# Tuning a nanobody against an SDR family oxidoreductase

The target is an SDR family NAD(P)-dependent oxidoreductase from Pseudomonadota.

Target sequence: MSTWFITGCSTGLGRHFAQTVLERGHNAVVTARNPEKIDDFVAIYPNTALALALDVTNKQQVQKTVQAAQARFGAIDVLLNNPDTVIALP

Starting nanobody, numbered sequentially along the chain: QVQLQESGGGLVQPGGSLRLSCTASESISSLYYIGWYRQISGKERELVARIRIGDDSIDYSDSVKGRFTITRDNTKNTVYLQMNSLKRGDTAVYYCNARELVDFIYYAIWGQGTQVTVSS

Co-folded model of the target and the binder:
Amino acid sequence: MSTWFITGCSTGLGRHFAQTVLERGHNAVVTARNPEKIDDFVAIYPNTALALALDVTNKQQVQKTVQAAQARFGAIDVLLNNPDTVIALP
Amino acid sequence: QVQLQESGGGLVQPGGSLRLSCTASESISSLYYIGWYRQISGKERELVARIRIGDDSIDYSDSVKGRFTITRDNTKNTVYLQMNSLKRGDTAVYYCNARELVDFIYYAIWGQGTQVTVSS
């Protein structure tokens, strides 16, 4: 079991990665600017999905959401950034 | 932290009606969704009805459409589920549920549940 932090989970590749990670029984931190777009992950995977509102261009939000992910699952094993965004893990 | 308290469950005959209430400890206008899930014995929790707070749109599960009605009263921080034409298959624990965003965390809030039993 590993913990994945995935940006941009509203649609597209980020959403597909989040679904696959959770289906395989891993923990996933799923993020979107509008958390309603990732509501289904919270409903389907209440124990292994953590849904966060995140605008990757806002450094305070990045810091806060990384802290929340670490508090929930501990170490983050894999970071999946969408092509338009980069976040750094401590 | 918002807390949810249900009431109104009980025993009813098939074809009867019940009205469930759920009171939030804080204003429901700051939530994303508020509504009801149920858990039929031996099954996973399923959506019954919920209100999207931002635009008041309502989602009903197909199994309850036309029989159940969800409404809210913002002045009492309360959401109601009017259940009409009840069937034995509606027997379940009914949970009030909300979605809230706090410190960027989007999470579910659950009440403790209220039993609805439809039996002759």

Every structure and binding effect here is computed, and nothing has been measured.

## 1. Positions 32 and 104

The binder's Y32, in CDR1, rests against target P35 and E36. Its F104, in CDR3, shares a backbone hydrogen bond with target A53 and lies against Q61, K64 and T65. After Y to W at position 32 and F to R at position 104, how well does it bind?

Prediction: Probably far less well. No reliable bound pose emerges, and either substitution could be responsible. The starting sequence remains the working design.

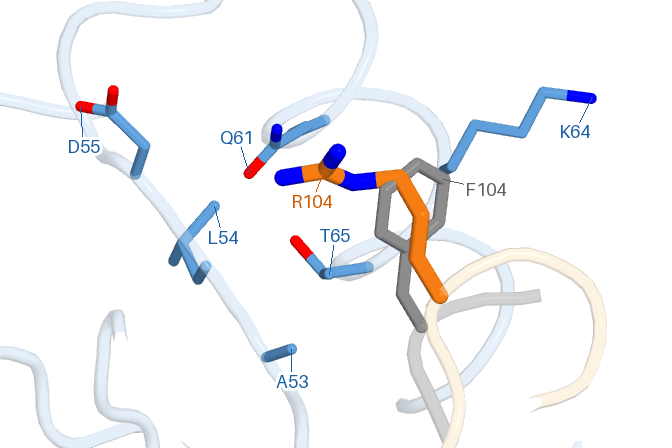
F to R at position 104, overlaid on the earlier pose, with the old side chain gray, the new one orange and target residues, including Q61, K64 and T65, blue. Each close-up shows one of several predicted models, with close polar atoms joined by dashes; the description keeps to bonds found in a majority of the models.

## 2. Position 104

How does Y in place of the binder's F104, beside target Q61, K64 and T65, alter recognition?

Prediction: Recognition is essentially unchanged, so F104 stays. Tyrosine keeps the same packing and the backbone bond to A53, suggesting that its hydroxyl adds little.

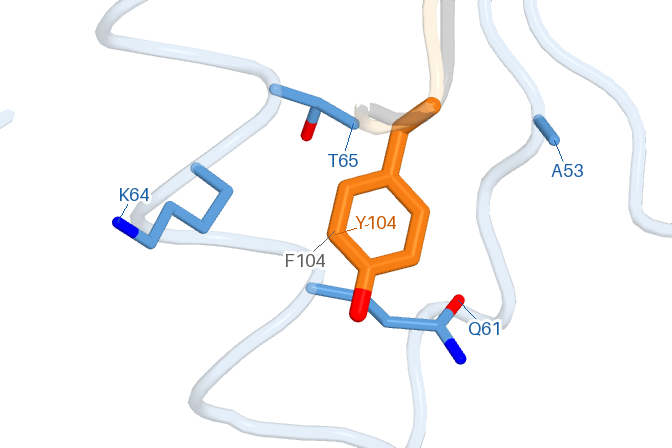
F to Y at position 104, with target A53, Q61, K64 and T65.

## 3. Position 52

In CDR2, R52 forms a salt bridge with target E36. Is R to H at position 52 an upgrade or a downgrade?

Prediction: A large downgrade, with no dependable pose. Histidine is shorter and mostly uncharged, so it probably cannot replace that bridge.

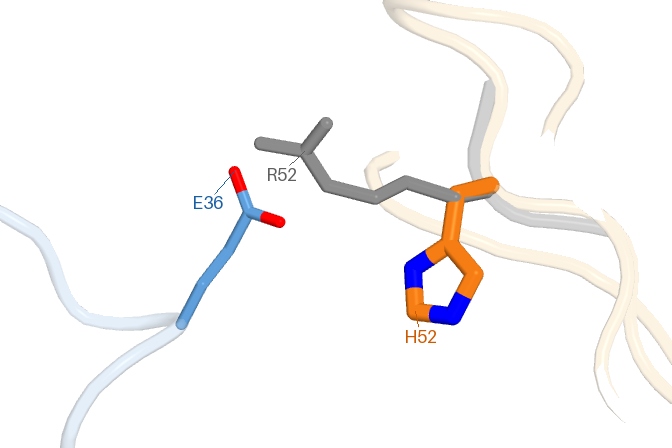
R to H at position 52, overlaid on the earlier pose near target E36.

## 4. Position 32

The binder's Y32 touches target P35 and E36. With Y to I at position 32, how would it fare against the working design?

Prediction: Likely better, and this becomes the working design. I32 touches only E36, but the binder's Y33 and Y106 now pack against that glutamate too. A smaller hydrophobic side chain may let its neighbours settle closer to the target helix.

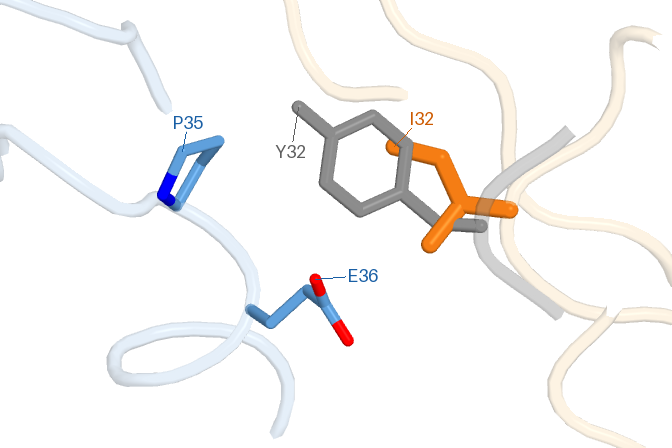
Y to I at position 32, with target P35 and E36.

## 5. Positions 104 and 106

In CDR3, Y106 contacts target P35, E36, D39, V42 and A51, hydrogen bonding to D39 and, through the backbone, to A51. F104 lies against target Q61, K64 and T65. Do F to L at position 104 and Y to G at position 106 improve binding?

Prediction: No, binding is expected to be far worse, and the pose is uncertain. Losing two rings probably strips away much of the packing surface.

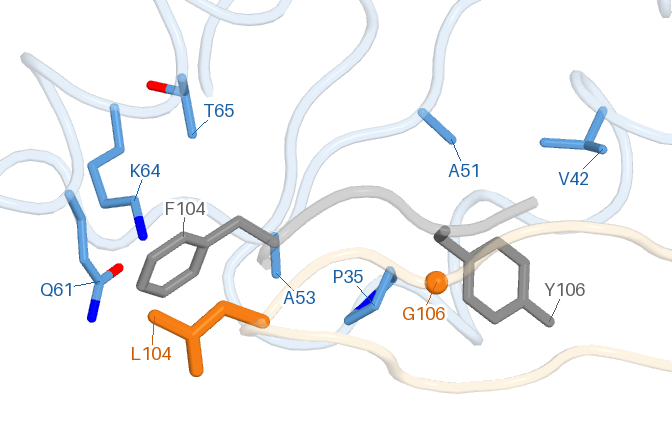
F to L at position 104 and Y to G at position 106, overlaid on the earlier pose near target P35, A51, A53 and K64.

## 6. Positions 101 and 106

L101 in CDR3 sits against target P35 and A53, while Y106 bonds to target D39 and A51. After L to E at position 101 and Y to K at position 106, how well does the nanobody bind?

Prediction: Probably much less well, with no convincing pose. Both substitutions put charges where uncharged side chains pack, and burying those charges may be costly.

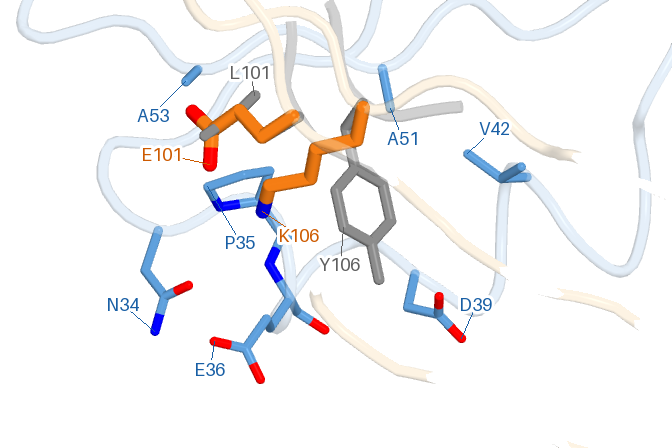
L to E at position 101 and Y to K at position 106, overlaid on the earlier pose near target P35, D39 and A53.

## 7. Positions 100 and 104

E100 in CDR3 has no steady target contact, while F104 meets target A53, Q61, K64 and T65. How do E to Q at position 100 and F to Y at position 104 alter recognition?

Prediction: Recognition improves, and both substitutions join the working design. Y104 keeps the same contacts and Q100 gains none, so contacts do not explain the result. Removing a negative charge may help the binder approach target E36 and D39. Y104 alone was neutral earlier, which fits that idea, but Q100 is not tested separately.

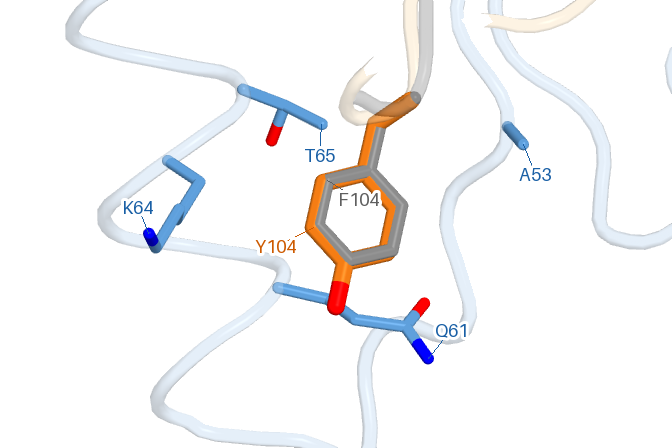
F to Y at position 104, with target A53, Q61, K64 and T65.

## 8. Positions 99 and 104

R99 in CDR3 makes a salt bridge to target D39, and Y104 leans on target Q61, K64 and T65. Is R to V at position 99 with Y to M at position 104 an upgrade or a downgrade?

Prediction: A steep downgrade, without a trustworthy pose. The lost charge pair, the lost ring or both could account for it.

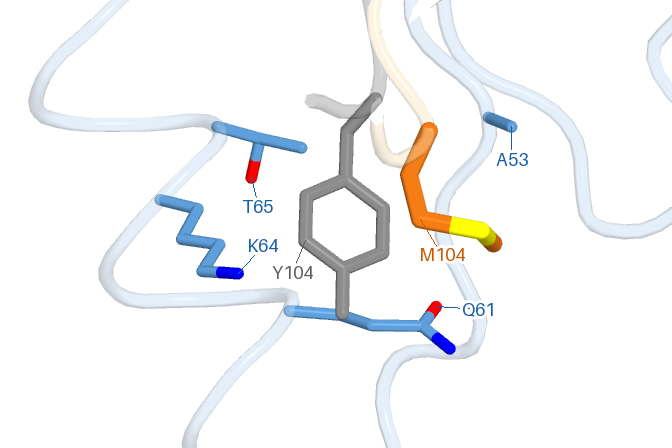
Y to M at position 104, with target A53, Q61, K64 and T65.

## 9. Position 106

In the working design, Y106 touches target P35, D39 and A51, hydrogen bonding to the last two. Were the binder to carry Y to W at position 106, how would it fare?

Prediction: Likely far worse. W106 keeps both bonds and even adds contact with target E36, but the binder's I32 loses E36 and its L101 loses A53. The larger ring seems to fit at its neighbours' expense.

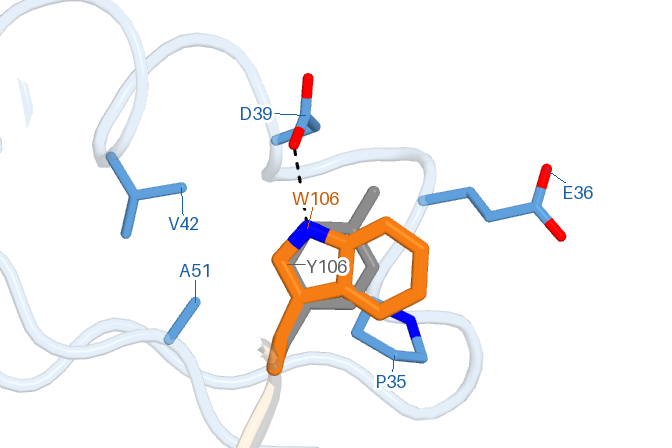
Y to W at position 106, with target P35, E36, D39, V42 and A51.

## 10. Positions 33 and 101

Y33 in CDR1 touches and hydrogen bonds to target E36, and L101 spans target P35 and A53. Do Y to R at position 33 and L to I at position 101 strengthen binding?

Prediction: No, modelled binding is worse. R33 forms a salt bridge with target D39 while the binder's R50 loses its own, and I101 reaches only P35. The arginines may compete for one partner, and the lost packing may also matter.

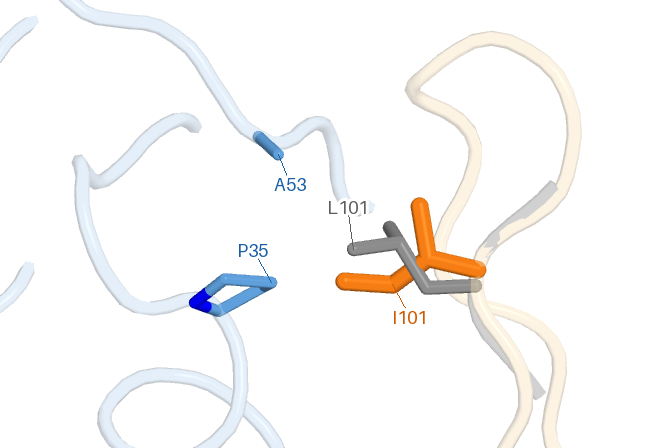
L to I at position 101, with target P35 and A53.

## 11. Positions 55 and 101

The binder's D55, in CDR2, makes no lasting target contact, whereas L101 covers target P35 and A53. After D to P at position 55 and L to G at position 101, how well does it bind?

Prediction: Probably far less well, and no clear pose forms. Glycine removes a hydrophobic contact and proline could distort CDR2, but their effects cannot be separated.

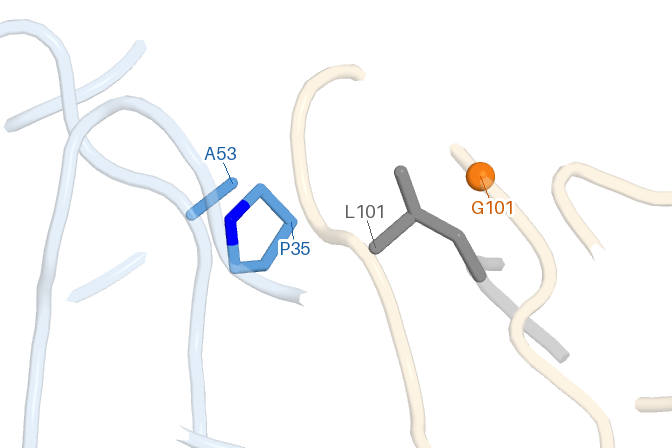
L to G at position 101, with target P35 and A53.

## 12. Positions 50 and 101

R50 in CDR2 pairs with target D39, and L101 rests on target P35 and A53. How do R to T at position 50 and L to P at position 101 alter recognition?

Prediction: Recognition worsens sharply, leaving the pose unresolved. Threonine cannot make the salt bridge, and proline may bend CDR3 out of shape.

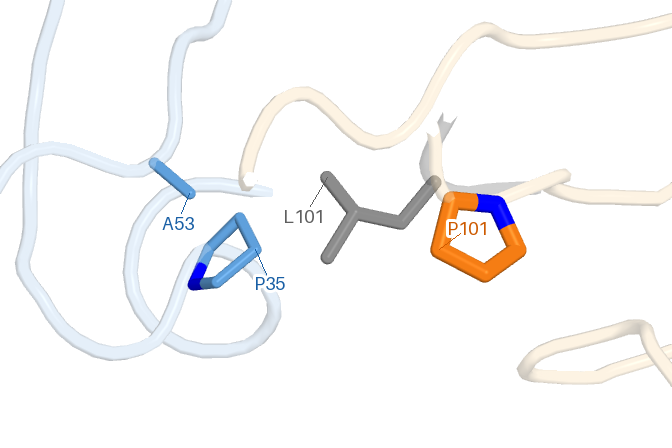
L to P at position 101, overlaid on the earlier pose near target P35 and A53.

## 13. Positions 32 and 50

The binder's I32 touches target E36, and its R50 bridges to target D39. Is I to K at position 32 with R to K at position 50 an upgrade or a downgrade?

Prediction: A major downgrade. Neither lysine holds a steady target contact, and the binder's Y33 leaves E36 to hydrogen bond with D39. Positive charge alone appears insufficient, even beside acidic residues.

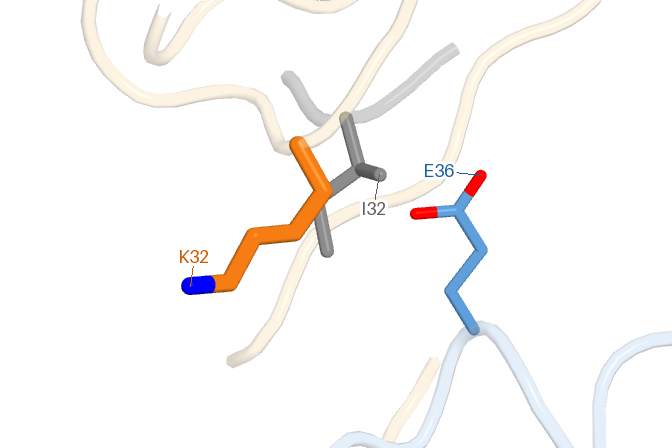
I to K at position 32, with target E36.

## 14. Position 32

I32 lies against target E36. With only I to K at position 32, leaving R50 intact, how would the binder fare?

Prediction: Likely far worse than the working design. K32 still packs against E36, so contacts do not explain the drop. This substitution is damaging by itself, which leaves the effect of K50 in the previous variant unknown.

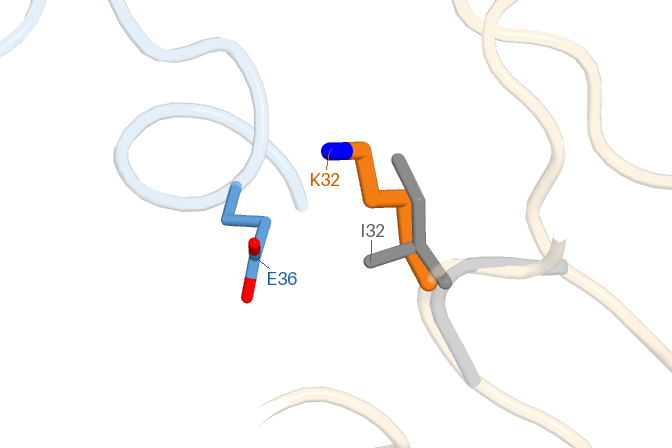
I to K at position 32, beside target E36.

## 15. Positions 33 and 52

The binder holds target E36 through a hydrogen bond from Y33 and a salt bridge from R52. Do Y to R at position 33 and R to M at position 52 make it bind better?

Prediction: No, computed binding falls greatly, with no reliable pose. An arginine at 33 apparently cannot make up for replacing both polar partners of E36.

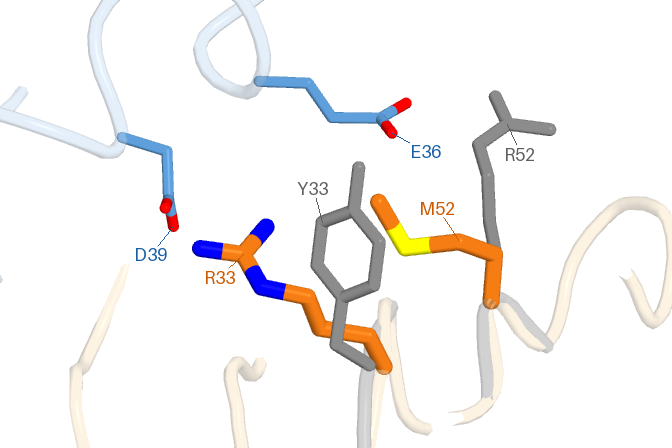
Y to R at position 33 and R to M at position 52, overlaid on the earlier pose near target E36 and D39.

## 16. Positions 33 and 104

Y33 bonds to target E36, while Y104 lies along target Q61, K64 and T65. After Y to V at position 33 and Y to R at position 104, how well does the nanobody bind?

Prediction: Probably much less well, and its placement is uncertain. Valine lacks the hydrogen-bonding hydroxyl, and arginine may be repelled by target K64.

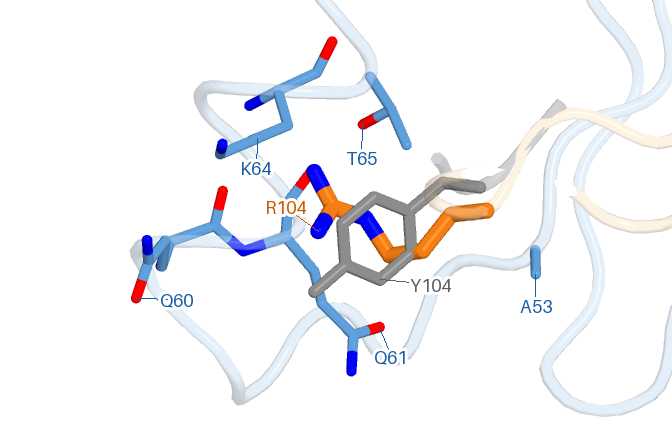
Y to R at position 104, overlaid on the earlier pose near target Q61, K64 and T65.

## 17. Position 106

The binder's Y106 fits against target P35, D39 and A51. How does Y to M at position 106 alter recognition?

Prediction: Recognition becomes far worse, with no settled pose. Flexible methionine offers neither a flat ring nor a hydroxyl for D39. Taken with the tryptophan result, this suggests that the site needs tyrosine's size as well as its chemistry.

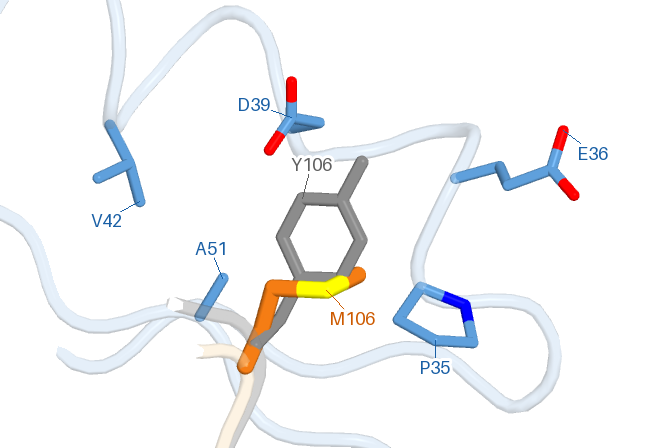
Y to M at position 106, with target P35, E36, D39, V42 and A51.

## 18. Positions 100 and 108

In CDR3, Q100 has no stable target contact and A108 only grazes target V42. Is Q to Y at position 100 with A to G at position 108 an upgrade or a downgrade?

Prediction: A downgrade. Neither new residue holds the target, although Y104 gains packing against target A53. The contacts offer little explanation, but either substitution might alter the loop's shape or flexibility.

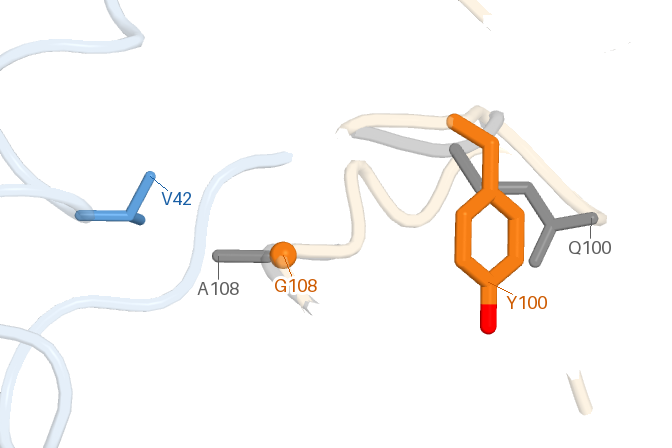
Q to Y at position 100 and A to G at position 108, with target V42.

## What this target wants

The best design is variant 7, carrying Y to I at position 32, E to Q at position 100 and F to Y at position 104. It is predicted to bind far better than the start, with moderate confidence in the modelled interface.

Final sequence: QVQLQESGGGLVQPGGSLRLSCTASESISSLIYIGWYRQISGKERELVARIRIGDDSIDYSDSVKGRFTITRDNTKNTVYLQMNSLKRGDTAVYYCNARQLVDYIYYAIWGQGTQVTVSS

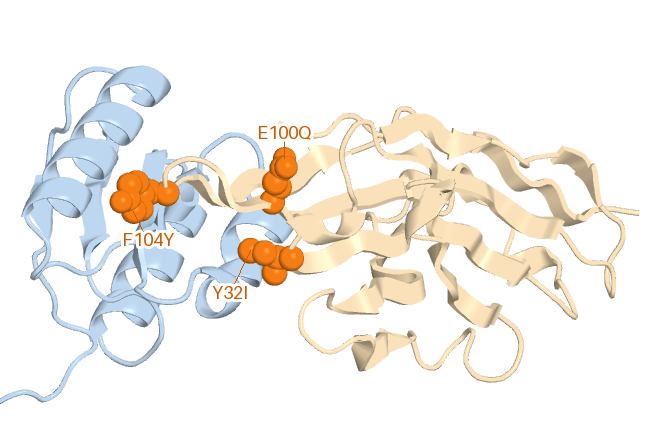
The final complex, with the target pale blue, the binder pale orange and the substituted side chains as orange spheres.

The predictions favor a binder that surrounds the target's acidic pair, E36 and D39. Binder R52 and Y33 engage E36, while R50, R99 and Y106 engage D39. Single substitutions support keeping arginine at 52 and tyrosine at 106, whereas the case for the others rests on contacts and paired substitutions.

They also favor a CDR3 that runs along the target strand, with backbone bonds from positions 104 and 106 to target A53 and A51. Either phenylalanine or tyrosine suits 104. Leucine at 101 supplies hydrophobic packing, as does the untested I105 against target L52 and A68. Isoleucine is the best residue tried at 32, and neutral glutamine may help at 100.

The predictions argue against lysine at 32, a bulkier or nonaromatic residue at 106, and combinations that remove the arginines or the CDR3 packing. Although the site is acidic, every variant that adds a new lysine or arginine is predicted to bind less well.